# Side-chain requirements of a helical minibinder at a TF-B3 strand and loop surface

An exposed stretch of β-structure poses two chemical problems at once. Its nonpolar side chains are best shielded from water, while its unpaired backbone groups need hydrogen-bond partners if that water is displaced. The site examined here, on a TF-B3 domain-containing protein from Saliceae, was of this kind, with isoleucine-rich strands joined by a short loop bearing a phenylalanine. All structures and binding outcomes described below were predicted computationally, and none was measured experimentally.

The target sequence was: MARFSKILSKTDIKKRLTVPIKFLKSLPSFDGGHAVKFEARDEGGEAWAFQCSVRRRGHPKPVLTRGWKEFINSKKLKTGDKVSFIKCKNRATAKTSYRVRAEKEIKIFGAIIGYAPL

The starting minibinder, of 75 residues, was: NPQLDHAREALQQQQDFAKSAHSIKDLKHLRRQLQKFIKDMEKNMHREKEGKEEFLEIYERLKALLKEVEERLAQ

Predicted structure:
């Protein structure tokens, strides 16, 4: 089971989600291309279609280029909130699935005390 | 009072987390959050001009919830 979690930056909210390079191994094969599509289910069971792209030149910087803004808007996510992507494998069928989880930042008197699931 | 609104929402979220928490890892995470919440309340709630009684009620509920979480971890 592979997982990444991220506290959302201003750029992640306004433009696109930067994905850690080591999570690329968990995505479907790029098959020689520079983009791959995958589907993730949220905790409510809703499916979200994402596209992850990498640049051909310069430093690799994997980003979600499709589906991300729709997810942000639907979950009303803001800078400081948290997202997690989880690759799961069904033991009985050997099928791979992806989950996405959004959490709202909890602040009291200006201090972050934690995150609440959506 | 916006600080009171934030405290109410945060208490509800901690209570909901406590209902769904079933692993030792989840319970330890919840304990840490409750400890931070309680410390922030102790530091700041006396400075609020409105809602003193409700802040105190939230504070007491947080302490009770932390005790419950600690008991579950001790099992």

In the starting model, helix 1 of the binder placed Q3 against target F109, A10 against target I108, and Q13 against target I106 and A116. From helix 2, Q33, K36 and F37 together covered target I108, I113 and G114, while binder N44, E48 and F55 gathered around target F109. Each candidate was made from, and compared with, the best design so far, termed the working design.

## The binding face of helix 1

Once A10M was made, the predicted interaction with the target was undermined. Binder A10 had rested against target I108, and with methionine in its place the binder could not be positioned reliably. The space beside I108 may have been too shallow for a long side chain, even a nonpolar one.

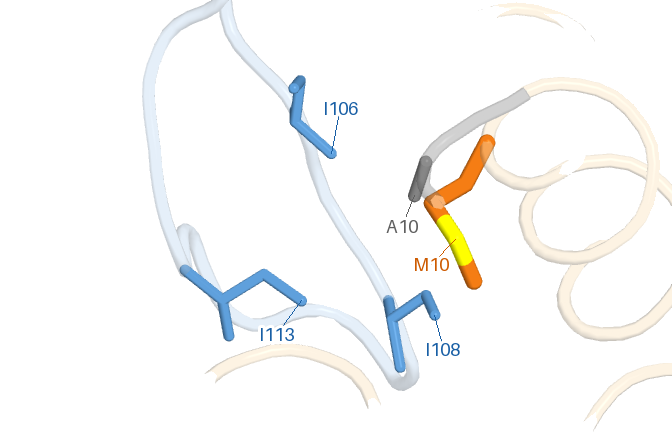
Close-up of A10M near target I106, I108 and I113, with the old side chain in gray, the new one in orange and target residues in blue. These views use one predicted model apiece and draw its polar contacts as dashes; the text goes by what most predictions agree on, which may be fewer bonds.

The binder was altered by A10W+Q13L, and its modelled grip on the target was thereby loosened. The original residues had touched target I108, I106 and A116, whereas the candidate had no dependable binding arrangement. Crowding at position 10 would agree with the methionine result, although the effect of leucine could not be separated.

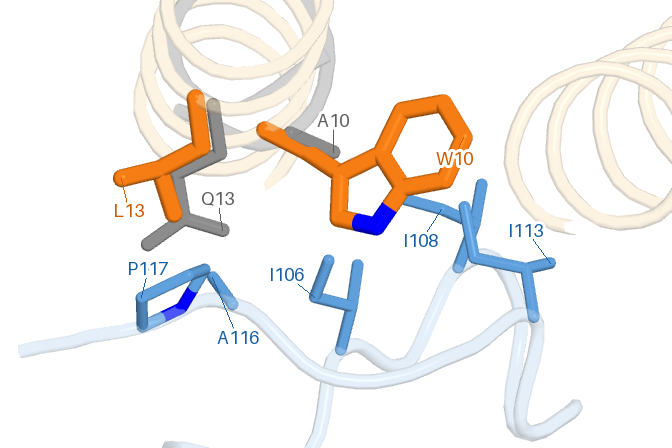
A10W+Q13L, laid onto the earlier design's pose, with target I106, I108, I113, A116 and P117.

Predicted affinity following Q3L, with the working design as reference, decreased. Binder Q3 had both leaned on target F109 and hydrogen-bonded to its backbone, and the leucine variant was not placed with confidence. A leucine side chain cannot form that bond, which suggested that the starting interface relied on a polar anchor at the target loop.

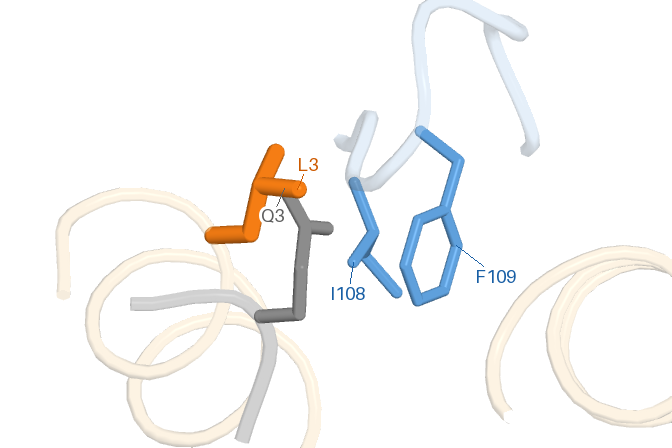
Q3L with target I108 and F109.

Once Q13I was made, the computed interaction was greatly strengthened. Binder Q13 had lain against target I106 and A116, whereas isoleucine lay against I106 and K104. Elsewhere, binder Q14 reached target I106, binder F17 reached target A116, and binder H29 hydrogen-bonded to the backbone of target Y115. A branched hydrocarbon plausibly suited I106 and the aliphatic stem of K104, helping its neighbours to settle. This candidate became the working design.

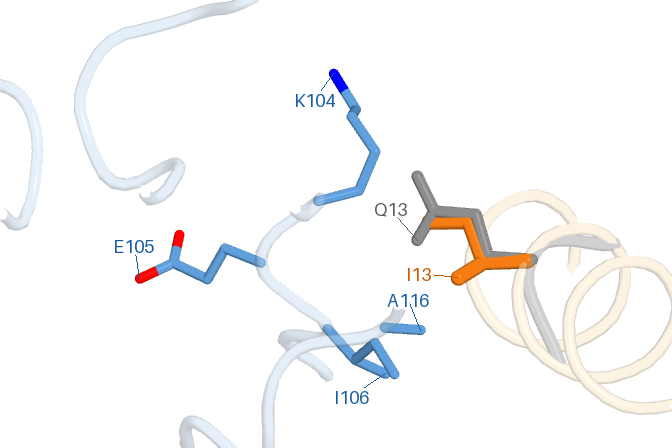
Q13I, with the old binder laid onto the new pose, beside target K104, E105, I106 and A116.

The binder was next altered by F17I, which loosened its predicted grip. The phenyl ring had covered target A116 and P117, but isoleucine found no lasting partner. Although binder A10 and I13 gained contacts, binder Q14 and M41 lost theirs with target I106 and I108, respectively, and the hydrogen bond from binder H29 disappeared. The shorter side chain probably lacked the reach to seat this end of the helix.

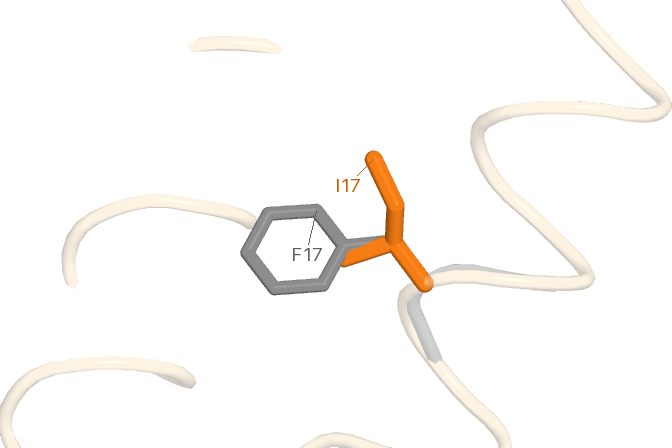
F17I, with the old binder laid onto the new pose and no target residue near enough to be drawn.

## The target strands beneath helices 1 and 2

Relative to the working design, expected affinity following Q33F decreased. Binder Q33, in helix 2, had hydrogen-bonded to the backbone of target Y115. Phenylalanine instead pressed against target I106, I113 and G114, while binder Q14, F17 and M41 each lost a contact. The added nonpolar surface apparently did not repay the missing bond and the disturbance nearby.

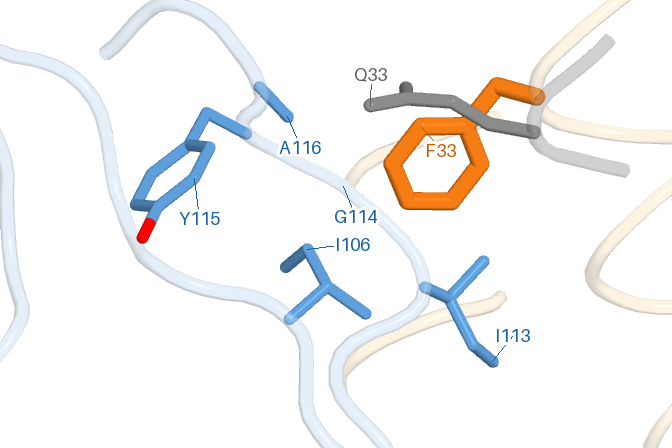
Q33F with target I106, I113, G114, Y115 and A116.

Once F17H+F37W was introduced, the predicted interaction was severely undermined. Binder F17 had covered target A116 and P117, and binder F37 had met target I108, but the candidate yielded no trustworthy placement. A more polar ring at position 17, excess bulk at position 37, or both could have been responsible.

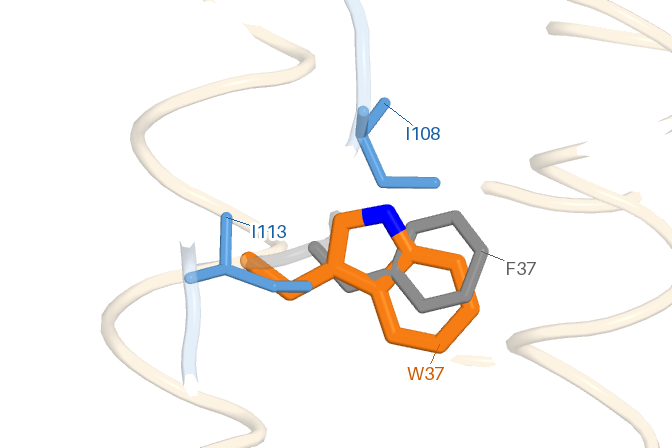
F37W with target I108 and I113.

The binder was altered by H6E, and its modelled grip was thereby tightened. Binder H6, in helix 1, had only grazed target K107 and I108. Glutamate settled against both and hydrogen-bonded to the backbone of target F109 and G110. A carboxylate readily accepts hydrogen bonds from exposed loop amides, and the neighbouring lysine may have further favored its negative charge. H6E joined Q13I in the working design.

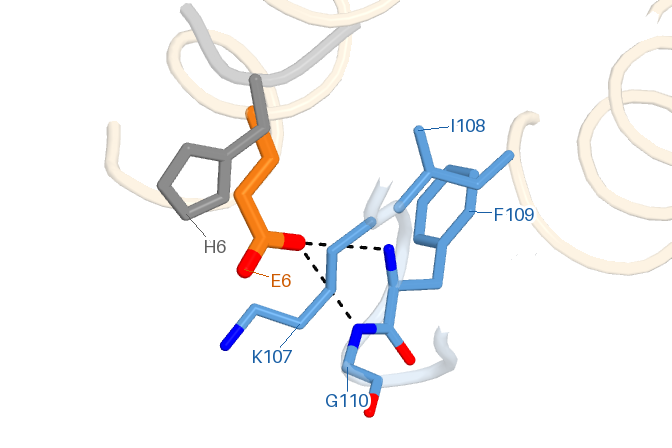
H6E with target K107, I108, F109 and G110.

Computed affinity following Q14D fell far below that of the working design. Binder Q14 had made only marginal contact with target I106 and A116 in that design, yet the aspartate variant could not be located reliably on the target. Such light contacts did not explain so large a loss, although placing a charge beside nonpolar surface may have been costly.

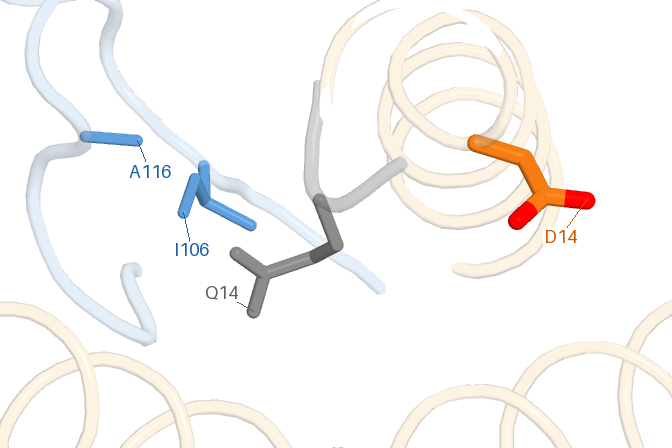
Q14D, laid onto the earlier design's pose, with target I106 and A116.

Once F37S+D40Q was made in helix 2, the predicted interaction was strengthened. Binder F37 had rested on target I108 and I113, which serine merely brushed. Binder D40 had touched target I108, whereas glutamine hydrogen-bonded to its backbone and lay across target I108, A111 and I113. Binder A10 and M45 gained contacts with target I108 and F109, respectively, and binder Q3 lost its hydrogen bond. Reduced bulk and the removal of a charge may have improved the fit, but neither mutation was tested alone. Both were carried forward.

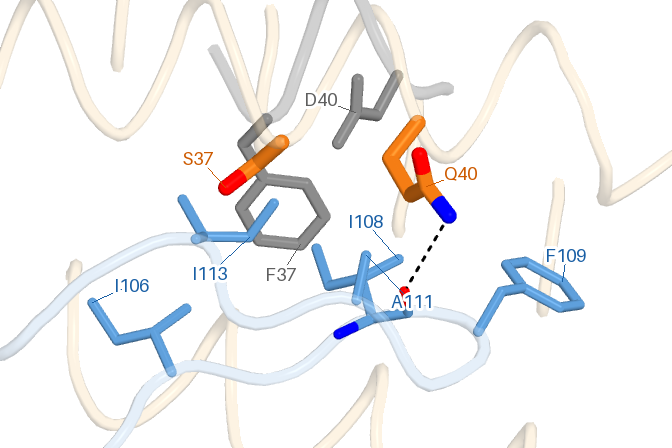
F37S+D40Q with target I106, I108, F109, A111 and I113.

## The target loop at F109 and its flanks

The binder was altered by E6K+F17Y, and its predicted grip stayed about as it was. Binder E6 had formed a salt bridge with target K107 as well as its bonds to the loop, whereas lysine scarcely reached K107. Tyrosine retained the ring contacts with target A116 and P117. Binder H29 lost its hydrogen bond, but binder Q3 and Q40 gained bonds to the backbone of target F109, which may have compensated for the missing glutamate. The working design was retained.

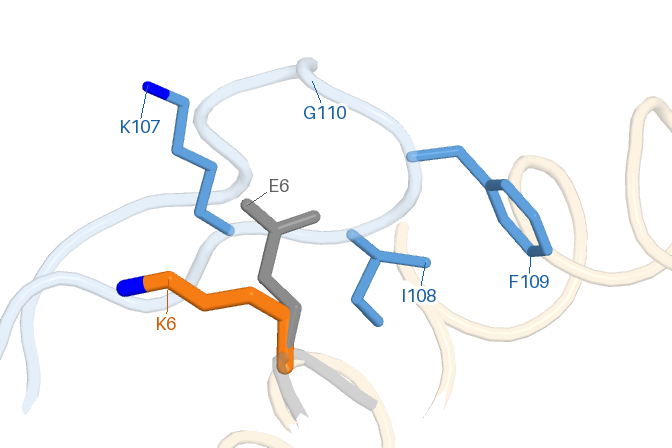
E6K with target K107, I108, F109 and G110.

Modelled affinity following E6P+I13R decreased sharply against the working design, and the binder adopted a different pose. Proline only skimmed target A111, abandoning the loop bonds and salt bridge of binder E6. Arginine held no stable contact where binder I13 had met target K104 and I106. Distortion of helix 1 by proline and a charge at a nonpolar contact were both plausible causes.

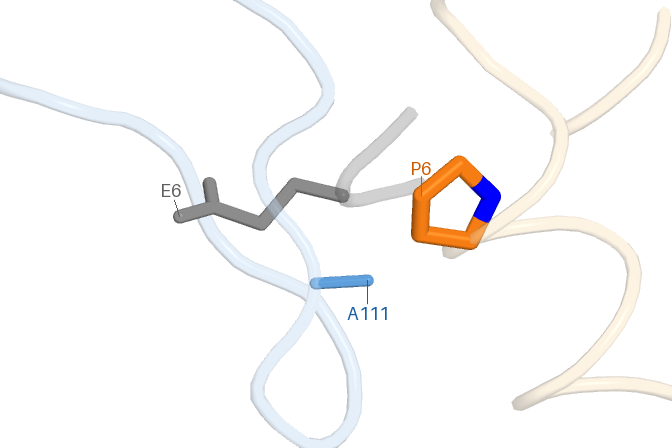
E6P, with the old binder laid onto the new pose, beside target A111.

Once E48N was made, the computed interaction was essentially preserved. E48, in a binder loop, had leaned on target F109, while the shorter asparagine hardly reached it. That contact therefore seemed dispensable, perhaps because other binder residues surrounded the same ring. The mutation was not kept.

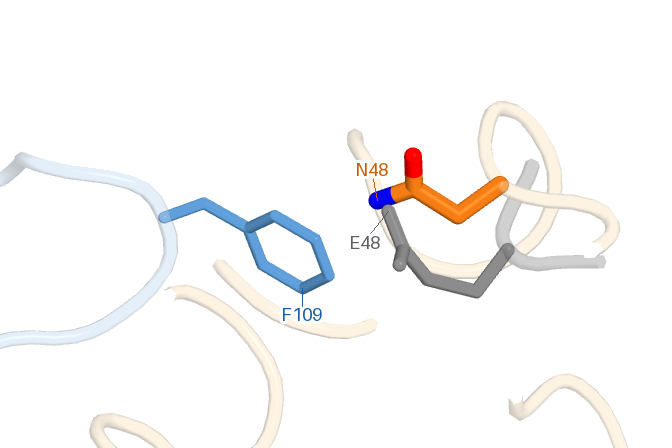
E48N with target F109.

The binder was altered by I13K+N44L, and its expected grip was thereby greatly loosened. The pose shifted, leaving lysine without a persistent partner in place of the contacts with target K104 and I106. Binder position 44 moved from target F109 to I113 and G114. The resemblance to the arginine candidate suggested that positive charge at position 13 was unfavorable, although both cases included a second mutation.

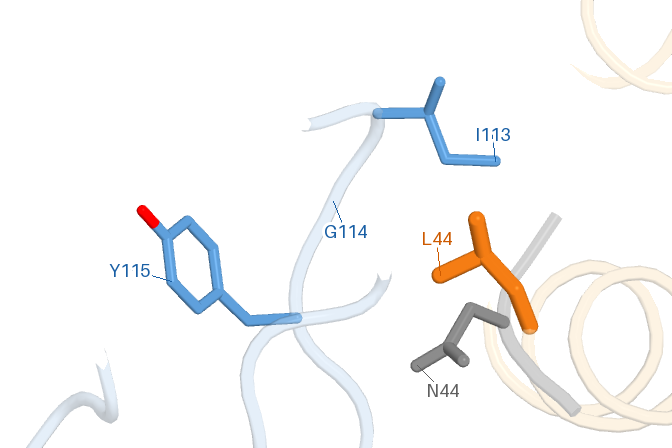
N44L, with the old binder laid onto the new pose, beside target I113, G114 and Y115.

Predicted affinity following Q3Y+Q40E was maintained near that of the working design. Tyrosine rested on target F109 as binder Q3 had. Glutamate kept the contacts of binder Q40 with target I108 and A111, but lacked the backbone bond and the contact with target I113. Either these losses mattered little or the aromatic ring offset them. Neither mutation was adopted.

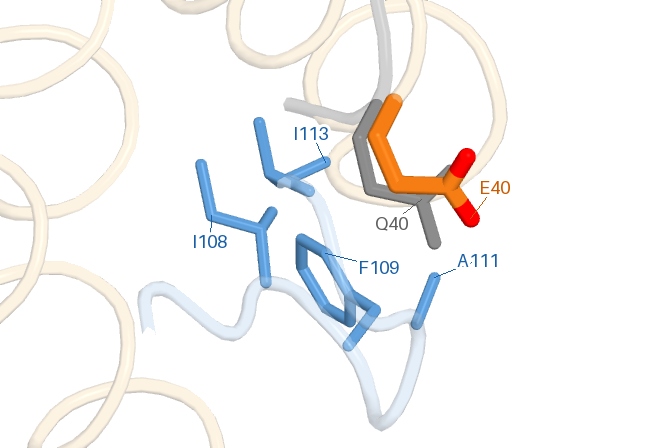
Q40E with target I108, F109, A111 and I113.

Once Q3W was made, the modelled interaction remained much as in the working design, which was kept. Tryptophan extended the contact with target F109 to G110 without evident benefit. This tolerance contrasted with Q3L, possibly because binder Q3 no longer supplied a hydrogen bond and binder E6 now held the loop.

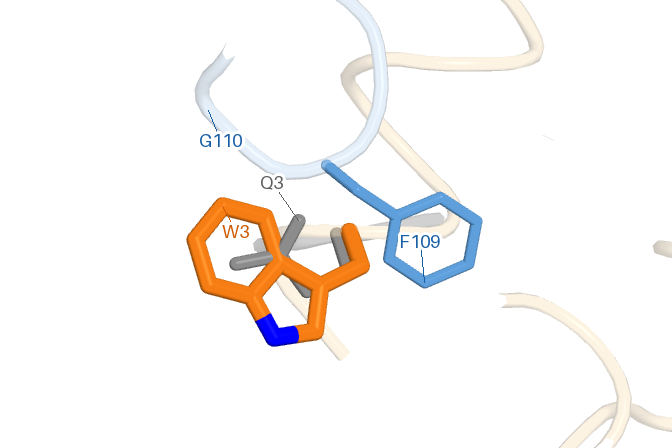
Q3W with target F109 and G110.

The binder was altered by Q40M+M45W, which left its predicted grip about the same. Methionine at position 40 still lay on target I108 and A111, but gave up the backbone bond and the contact with target I113. Tryptophan met target F109 as binder M45 had. Side-chain packing may have sufficed at position 40, although compensation by tryptophan could not be excluded. The pair was not carried forward.

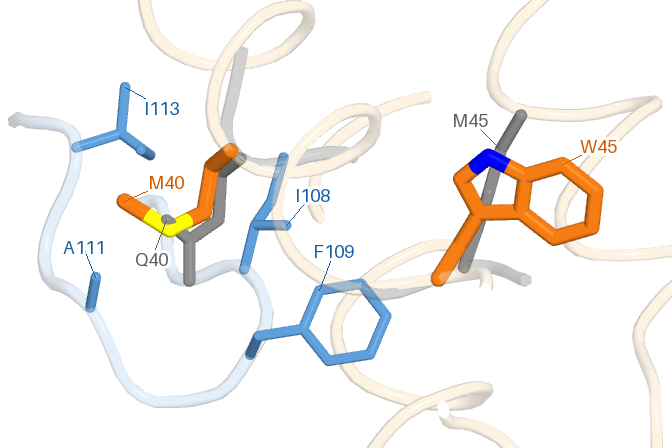
Q40M+M45W with target I108, F109, A111 and I113.

## The interface as a whole

The best design overall carried H6E+Q13I+F37S+D40Q. It was predicted to bind far better than the starting design, and its interface was modelled with confidence.

Its sequence was: NPQLDEAREALQIQQDFAKSAHSIKDLKHLRRQLQKSIKQMEKNMHREKEGKEEFLEIYERLKALLKEVEERLAQ

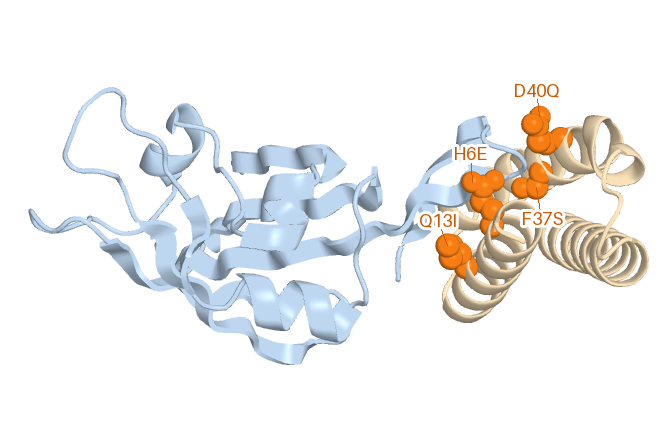
The whole final complex, with the target in pale blue, the binder in pale orange and side chains that differ from the start as orange spheres.

The predictions favored a binder that combined closely fitted nonpolar contacts with polar partners for the target backbone. The clearest preferences were isoleucine at binder position 13 against target K104 and I106, a phenyl-type ring at 17 over target A116 and P117, and glutamine at 33 bonded to target Y115. Glutamate at 6 was favored over histidine beside the target loop, although its bonds appeared replaceable. Serine at 37 and glutamine at 40 were favored as a pair, and other long side chains at 40 were tolerated in combination.

Around these positions, binder E9 formed salt bridges with target K78 and K104, binder H29 bonded to target Y115, and binder M41 and F55 helped enclose target F109, though none of these was varied. Binder positions 3, 45 and 48 accepted the substitutions tried in the best design.

The predictions disfavored bulk at binder position 10, aspartate at 14, isoleucine at 17, and nonpolar replacements for Q33, or for Q3 while it anchored the loop. On the less direct evidence of paired mutations, they also argued against positive charge at 13, proline at 6, and histidine at 17 combined with tryptophan at 37.